Client: The target is a DUF3783 domain-containing protein from Thermoplasmata, possibly a single domain of it: MAEIGVMVYGFSKEAALEIREYLERINGEEVALVSGSGREEDIVGDILEDEGYDTFIELEDPRVVMFLGFDGPRIHASMDGFPSLEGGRPIFCTPTERNISWKLKELLEDLMEEREYFRNRQRQGG

The starting design is an 89-residue minibinder: MKSLEELFNELAELVEYRAKKLGEEEKGEKLVEKLYKALDKIKKNPKEAEKFKKVFEKYREEYMKTFGGDLDVLHEIISKLEELIEEQQ

Folding the sequences together gives this model.
Amino acid sequence: MAEIGVMVYGFSKEAALEIREYLERINGEEVALVSGSGREEDIVGDILEDEGYDTFIELEDPRVVMFLGFDGPRIHASMDGFPSLEGGRPIFCTPTERNISWKLKELLEDLMEEREYFRNRQRQGG
Amino acid sequence: MKSLEELFNELAELVEYRAKKLGEEEKGEKLVEKLYKALDKIKKNPKEAEKFKKVFEKYREEYMKTFGGDLDVLHEIISKLEELIEEQQ
């Protein structure tokens, strides 16, 4: 079993594999790939434990990359060098004691609200 | 270009936003207090500012564990802080 992983949401299987390959290259070890596609009503923690789930559904928005077991420096480096994918930059996040107990749809809403809140502030504060 | 103080204010606002959303206002207040204490130390000893990169990593990890959320807002602020500190060396 890989020591670190990534959960992706909103990506095609081809794009998800590109993300895993990138993360393996920059971090120098195997990275488990987990899909959240179609599991919006499931608990995040259960999704993260389901290694056999192999459905990927491409969406225009949101697109999410959740780092699993990464430390801070690895997250920083992985975000800095993150490849330009069709559809733009995804939302990056991590599991916490709180969000691992949420339904995936609740996590997605939390992330989208935060992005919109700070995006609007950046435009007005500029 | 944003100043060091402006970037610390943005980080504090991020912490306050997440803490309120999660009902963790007391933890948020303590983290904001730590941030402004770090800002004061940087301002008093600007030549030692490079030593605070490790402090930013610890705050980043504490933030991620406690509040979670969209990492890009945190990432952009910390990256700009690190660049500003490097330019002042």
């Amino acid at each position: 079993m890989a020591e670190i992983g990534v959960m992706v949401y909103g990506f095609s299987k081809e794009a998800a594999l590109e993300i895993r390959e990138y993360l393996e290259r920059i971090n120098g070890e195997e990275v488990a790939l987990v899909s959240g596609s179609g599991r919006e009503e499931d608990i995040v923690g259960d999704i993260l434990e389901d290694e056999g789930y192999d459905t990927f559904i491409e969406l225009e928005d949101p697109r999410v990359v959740m780092f699993l077991g990464f430390d801070g420096p690895r997250i920083h480096a992985s975000m800095d060098g993150f490849p330009s994918l069709e559809g733009g930059r995804p939302i990056f996040c991590t599991p916490t004691e709180r969000n691992i107990s949420w339904k995936l749809k609740e996590l997605l809403e939390d992330l989208m609200e935060e992005r919109e809140y700070f995006r609007n502030r950046q435009r007005q504060g500029g | 270009m944003k100043s060091l103080e402006e970037l610390f204010n943005e980080l504090a606002e991020l912490v306050e936003y997440r803490a309120k959303k999660l009902g963790e206002e007391e933890k948020g207040e303590k983290l904001v207090e730590k941030l402004y204490k770090a800002l004061d130390k940087i301002k008093k000893n600007p030549k030692e500012a490079e030593k605070f990169k490790k402090v930013f990593e610890k705050y980043r990890e504490e933030y991620m564990k406690t509040f979670g959320g969209d990492l890009d807002v945190l990432h952009e602020i910390i990256s700009k802080l690190e660049e500003l500190i490097e330019e002042q060396q």

Where do they meet?

Consultant: On the target's helices around His76 and Glu114, its strand at Phe92, and loops bearing Arg89 and Arg98. All structures and outcomes here are computed, with nothing measured in an assay. Edited residues are the binder's and their partners the target's. Each trial is compared with the parent sequence, the best design so far.

Client: In helix 1, Glu13 forms a salt bridge with Arg121. Does Glu13Asn compromise binding?

Consultant: No, predicted binding matches the parent sequence, which stays. Asn13 only grazes Arg121, so the bridge seems dispensable.

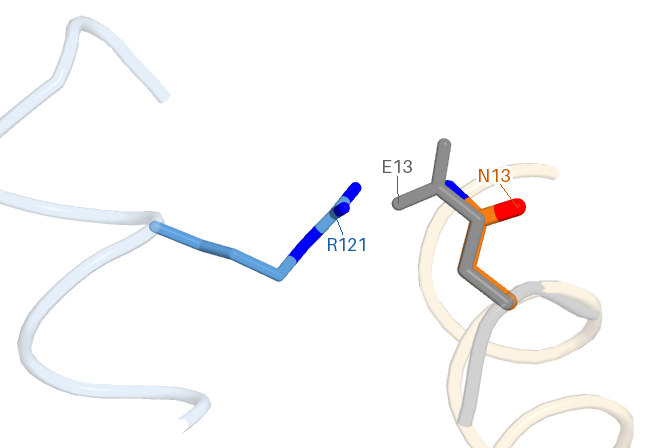
Glu13Asn beside Arg121, with the old side chain gray, the new one orange and target residues blue. These views use one predicted model apiece and draw its polar contacts as dashes; only those that persist from model to model count as bonds in the text.

Client: Lys65, in helix 3, brushes Thr96. Does Lys65Ser compromise recognition?

Consultant: No, modelled recognition is about the same, and the edit is left out. Ser65 is equally peripheral, though binder Arg60 loses its hydrogen bond to His76.

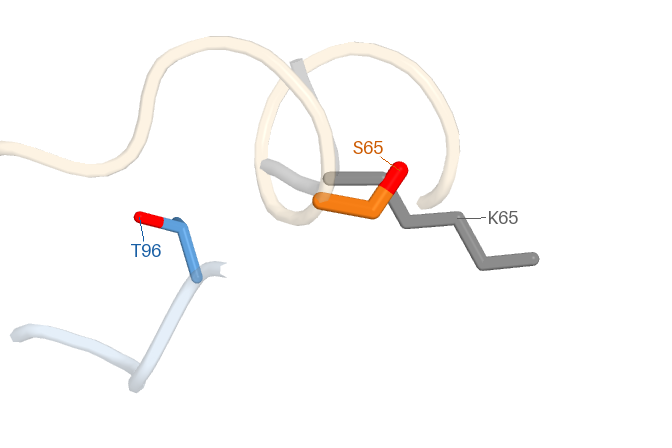
Lys65Ser near target Thr96.

Client: Lys21, in helix 1, bridges to Asp110 and Glu113 and hydrogen-bonds to Asp110's backbone. Does Lys21Met push affinity up or down?

Consultant: Down, by prediction. Methionine has similar reach but no charge, and merely skims Glu113. This acidic patch apparently wants a cation.

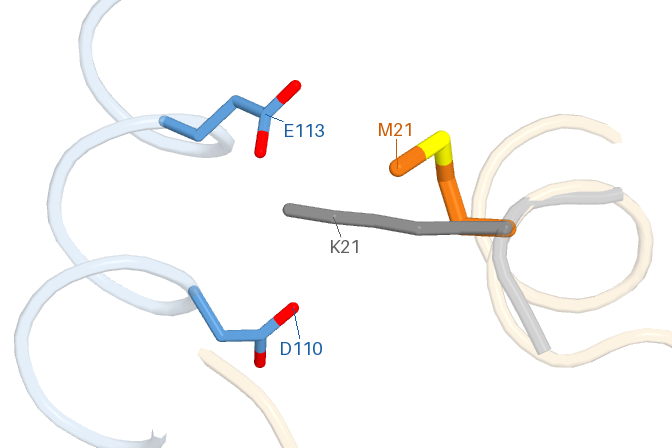
Lys21Met with target Asp110 and Glu113.

Client: Nearby Arg18 pairs with Asp110 and Glu114. Arg18Glu would impair recognition: true?

Consultant: True, in the model. Glu18 puts negative charge beside Glu114, and binder Lys21 loses its Glu113 bridge. Repulsion probably unsettles the surrounding network.

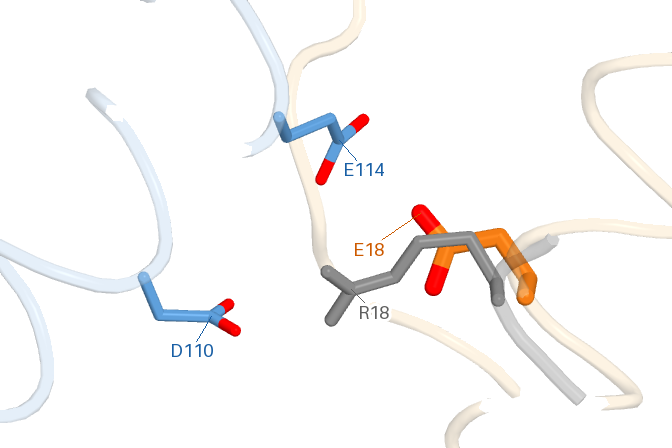
Arg18Glu with target Asp110 and Glu114.

Client: Loop residue Asp70 lies against Ile91 and Glu114, bonding to the latter through its backbone. His75, in helix 4, hydrogen-bonds to His76 and Asp80 and touches Met79. Asp70Gln/His75Lys: keep, cut or indifferent?

Consultant: Cut; predicted binding worsens. Gln70 holds Glu114 but leaves Ile91, while Lys75 bridges to Asp80 but leaves His76 and Met79. Lost packing at either position could be responsible.

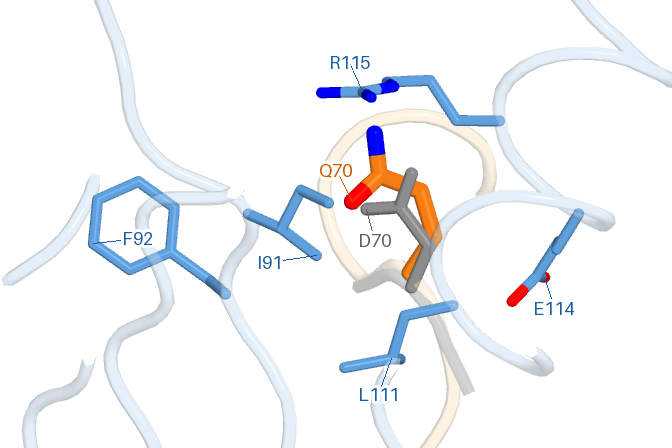
Asp70Gln amid target Ile91, Phe92 and Glu114.

Client: Met64, in helix 3, rests on target Ile75, and Asp70 on Ile91 and Glu114. Does Met64Lys/Asp70Glu compromise binding?

Consultant: Yes, severely, in the prediction. No reliable bound arrangement emerges, so there are no new contacts to read. A charge against a hydrophobic surface or a longer acid near Glu114 might each be costly.

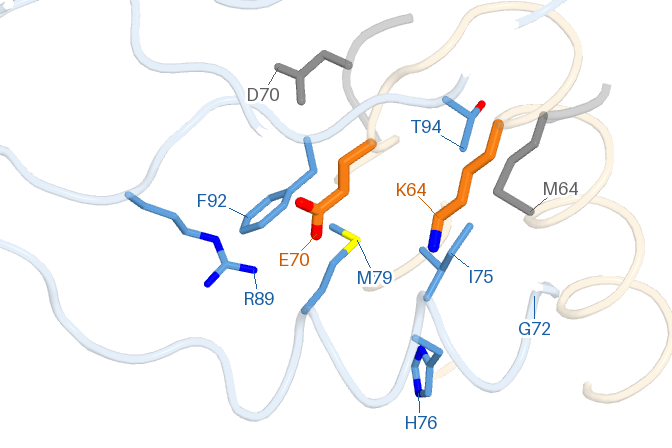
Met64Lys/Asp70Glu laid onto the earlier pose, near target Ile75, Phe92 and Thr94.

Client: Val73, in helix 4, contacts Phe118. Does Val73Arg compromise recognition?

Consultant: No, predicted recognition improves, and this becomes the parent sequence. Arg73 also lies on Phe118. Arginine can favorably cover an aromatic ring, though the contacts alone don't explain the gain.

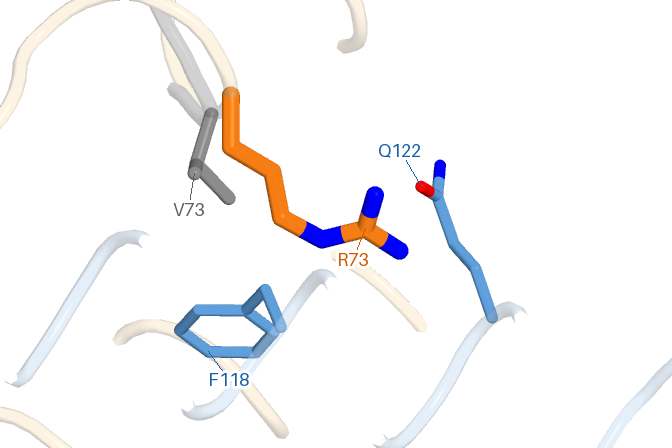
Val73Arg with target Phe118 and Gln122.

Client: In the loops, Glu24 pairs with Arg98, and Gly69 lightly touches Phe92, Cys93, Asp110, Leu111 and Glu114. Which way does Glu24Gln/Gly69Leu push affinity?

Consultant: Sharply down, the model says. The Arg98 bridge goes, Leu69 only brushes Glu114, and binder Tyr17 leaves Phe118. Bulk at 69 may displace the binder, but both edits remain suspects.

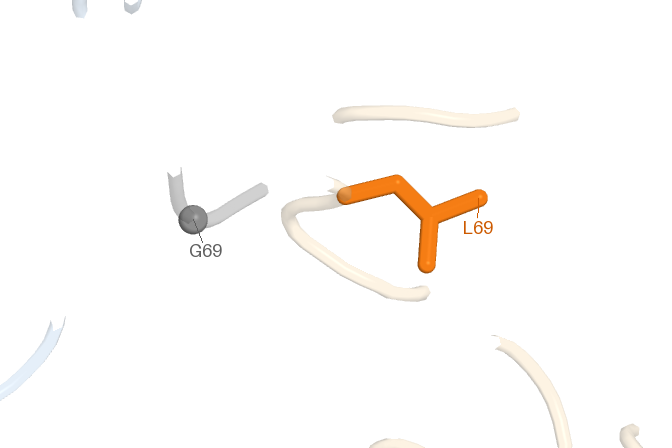
Gly69Leu with the old binder laid onto the new pose, and no target residue close enough to draw.

Client: Take that same glycine alone. Would Gly69Ile impair recognition?

Consultant: Yes, modelled recognition falls steeply. Again binder Tyr17 leaves Phe118, and binder Asp70 approaches Glu114's like charge. Glycine's tiny size or backbone freedom probably lets this loop seat.

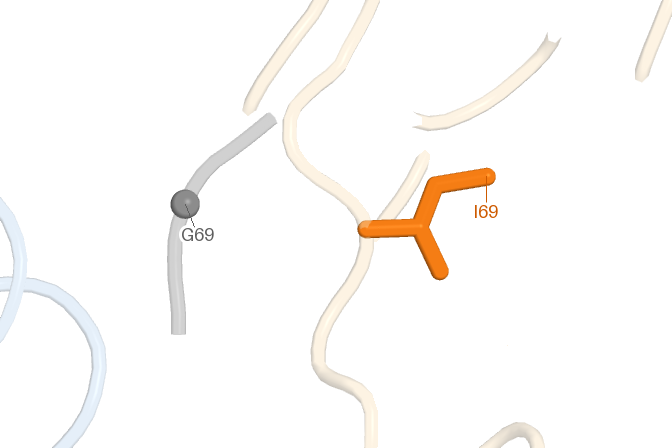
Gly69Ile with the old binder laid onto the new pose, and no target residue within drawing range.

Client: Glu13 pairs with Arg121, and Arg73 covers Phe118. Your call on Glu13Lys/Arg73Phe?

Consultant: Cut; expected binding worsens, although Phe73 touches Glu114 and Arg115 as well as Phe118. Lys13 faces Arg121, and repulsion may cost more than simply losing the bridge did. Removing Arg73 could also contribute.

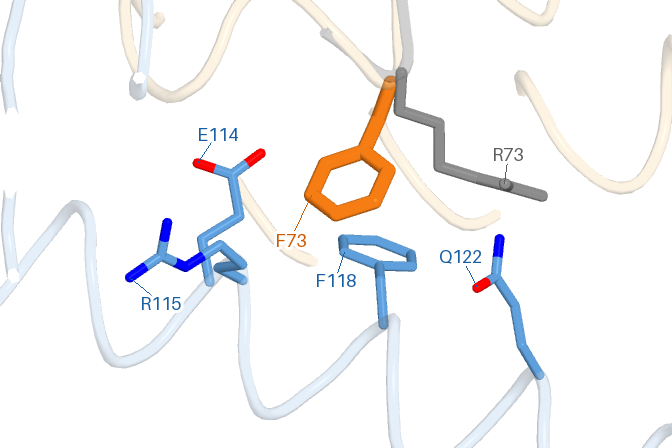
Arg73Phe with target Glu114, Arg115 and Phe118.

Client: In helix 3, Glu61 grazes target Asp71, Gly72 and Pro73, and Tyr63 grazes Glu114. Does Glu61Gln/Tyr63Glu compromise binding?

Consultant: Yes, predicted binding is far worse. Gln61 stays marginal, Glu63 has no lasting partner, and binder Asp70 loses its backbone bond to Glu114. Perhaps the tyrosine supports that loop, but its role isn't isolated.

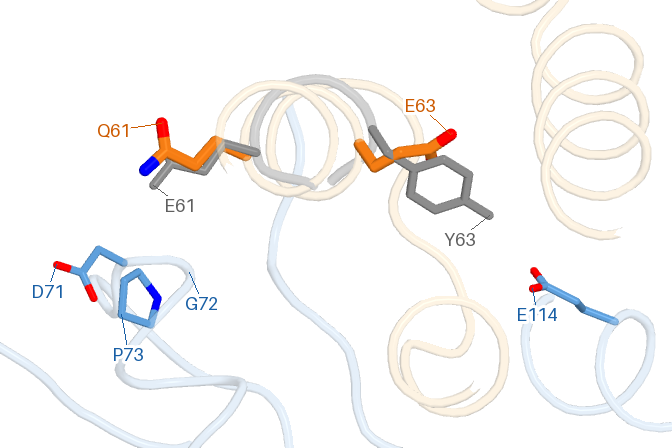
Glu61Gln/Tyr63Glu with target Gly72, Pro73 and Glu114.

Client: Leu22, in helix 1, touches Arg98 and Trp102; Asp72, in helix 4, bridges to Arg89. Does Leu22Asp/Asp72Gln compromise recognition?

Consultant: No, it is roughly unchanged in the model, and the parent sequence stands. Asp22 loses Trp102 but retains a backbone bond to Arg98, while Gln72 hydrogen-bonds to Arg89. Holding both arginines may suffice.

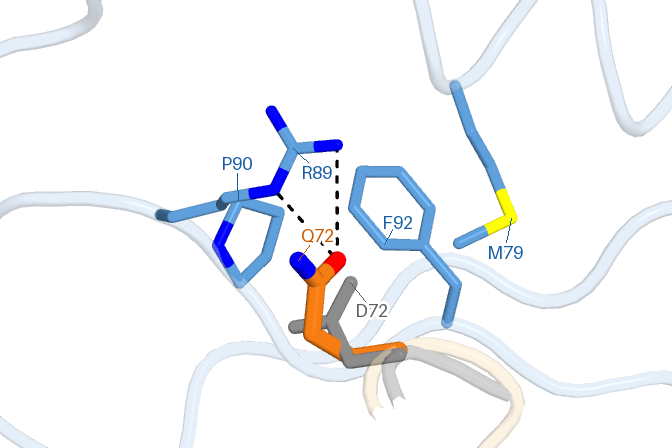
Asp72Gln near target Met79 and Arg89.

Client: Tyr17, in helix 1, nestles against Glu114, Tyr117 and Phe118. Does Tyr17Met move affinity up or down?

Consultant: Down, as computed. Met17 touches the same three residues, so the contacts don't explain it. A flat ring plausibly suits those aromatic neighbors better than a flexible chain.

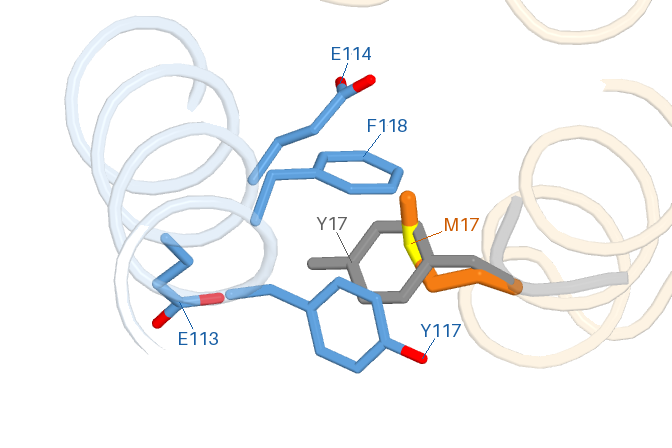
Tyr17Met with target Glu114, Tyr117 and Phe118.

Client: Asp70 sits on Ile91 and Glu114, and His75 on His76, Met79 and Asp80. Asp70Asn/His75Tyr would impair recognition: true?

Consultant: Not true; predicted recognition holds steady, and neither edit is adopted. Asn70 keeps Ile91 and the backbone bond to Glu114. Tyr75 lies on target Ile75, His76 and Met79, suggesting ring packing can stand in for histidine's hydrogen bonding.

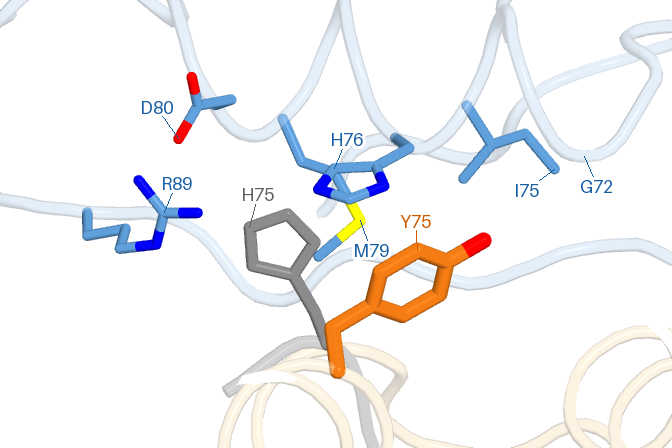
His75Tyr with target Ile75, His76, Met79 and Asp80.

Client: In helix 3, Tyr59 has no consistent partner and Met64 rests on target Ile75. Keep or cut Tyr59His/Met64Ile?

Consultant: Keep; predicted binding improves, and both join Arg73 in the parent sequence. Ile64 now meets Thr94, while His59 still lacks a partner. The branched side chain may fit more snugly, but the credit belongs to the pair.

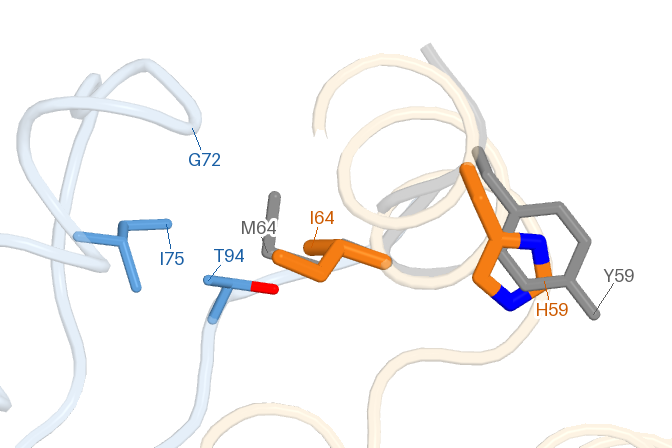
Tyr59His/Met64Ile with target Gly72, Ile75 and Thr94.

Client: Glu61 brushes target Gly72 and Pro73, while Asp70 holds Ile91 and Glu114. Does Glu61Asp/Asp70Asn compromise binding?

Consultant: Yes, in the model. Asp61 remains peripheral, and Asn70 even adds a hydrogen bond to Leu111's backbone. Binder Glu57 leaves Pro73 and binder Lys21 loses its bond to Asp110's backbone, but the cause is unclear.

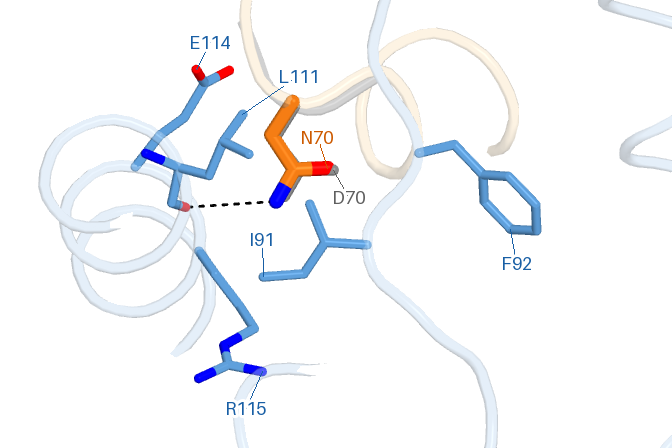
Asp70Asn with target Ile91, Leu111 and Glu114.

Client: Does Glu61Asp alone, at that lightly touching position, compromise recognition?

Consultant: No, computed recognition is about level, so the parent sequence stays. Asp61 skims Gly72, and binder Glu57 again leaves Pro73. That implicates Asn70, or the combination, in the previous trial.

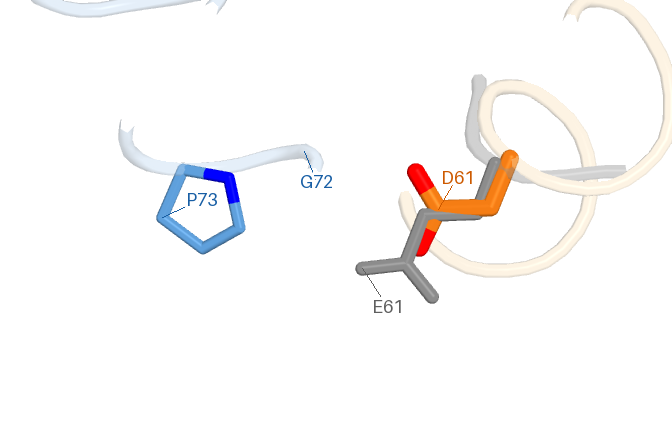
Glu61Asp beside target Gly72 and Pro73.

Client: With Asp70 on Ile91 and Glu114, and Asp72 bridging to Arg89, where does Asp70Asn/Asp72Thr push affinity?

Consultant: Down, by prediction. Asn70 shifts from Ile91 to Leu111, and Thr72 bonds to Phe92's backbone instead of Arg89. Abandoning Arg89 may hurt, as may Asn70, though it was tolerated alongside Tyr75 in an earlier parent sequence.

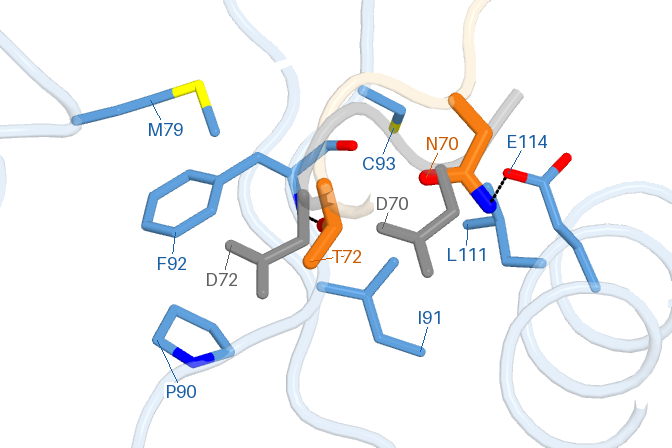
Asp70Asn/Asp72Thr with target Ile91, Phe92, Leu111 and Glu114.

Client: Which design is best overall?

Consultant: The one carrying Tyr59His/Met64Ile/Val73Arg, predicted to bind far better than the start, with a confidently modelled interface: MKSLEELFNELAELVEYRAKKLGEEEKGEKLVEKLYKALDKIKKNPKEAEKFKKVFEKHREEYIKTFGGDLDRLHEIISKLEELIEEQQ

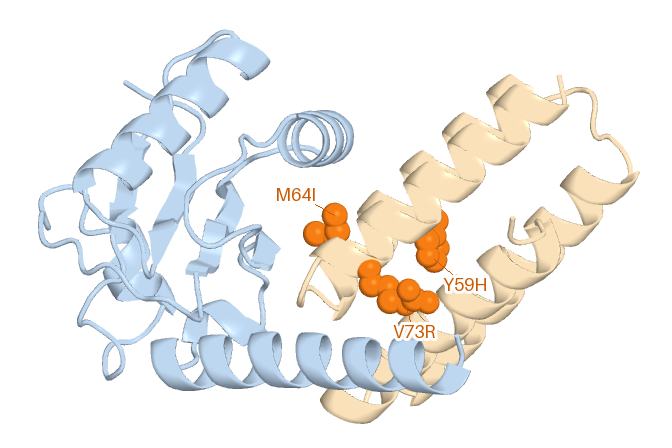
The final complex, target pale blue and binder pale orange, with side chains that differ from the start as orange spheres.

Client: What does this target want from a binder?

Consultant: The predictions favor positive side chains at binder 18 and 21 facing Asp110, Glu113 and Glu114, tyrosine at 17 against Tyr117 and Phe118, and glycine at 69. They prefer arginine to valine at 73, although its Phe118 contact isn't evident in the final model, and favor Ile64 together with His59.

Aspartate looks safest at 70. Binder Leu71, never edited, packs against Met79, Phe92 and Cys93 and pairs with Phe92's backbone. Position 72 seems to suit a polar partner for Arg89, and 75 a ring against His76 and Met79.

The predictions argue against bulk at 69, an acid at 18, and methionine at 17 or 21. Less certainly, since they come from paired edits, they disfavor lysine at 13 or 64, glutamate at 63, and longer side chains at 70.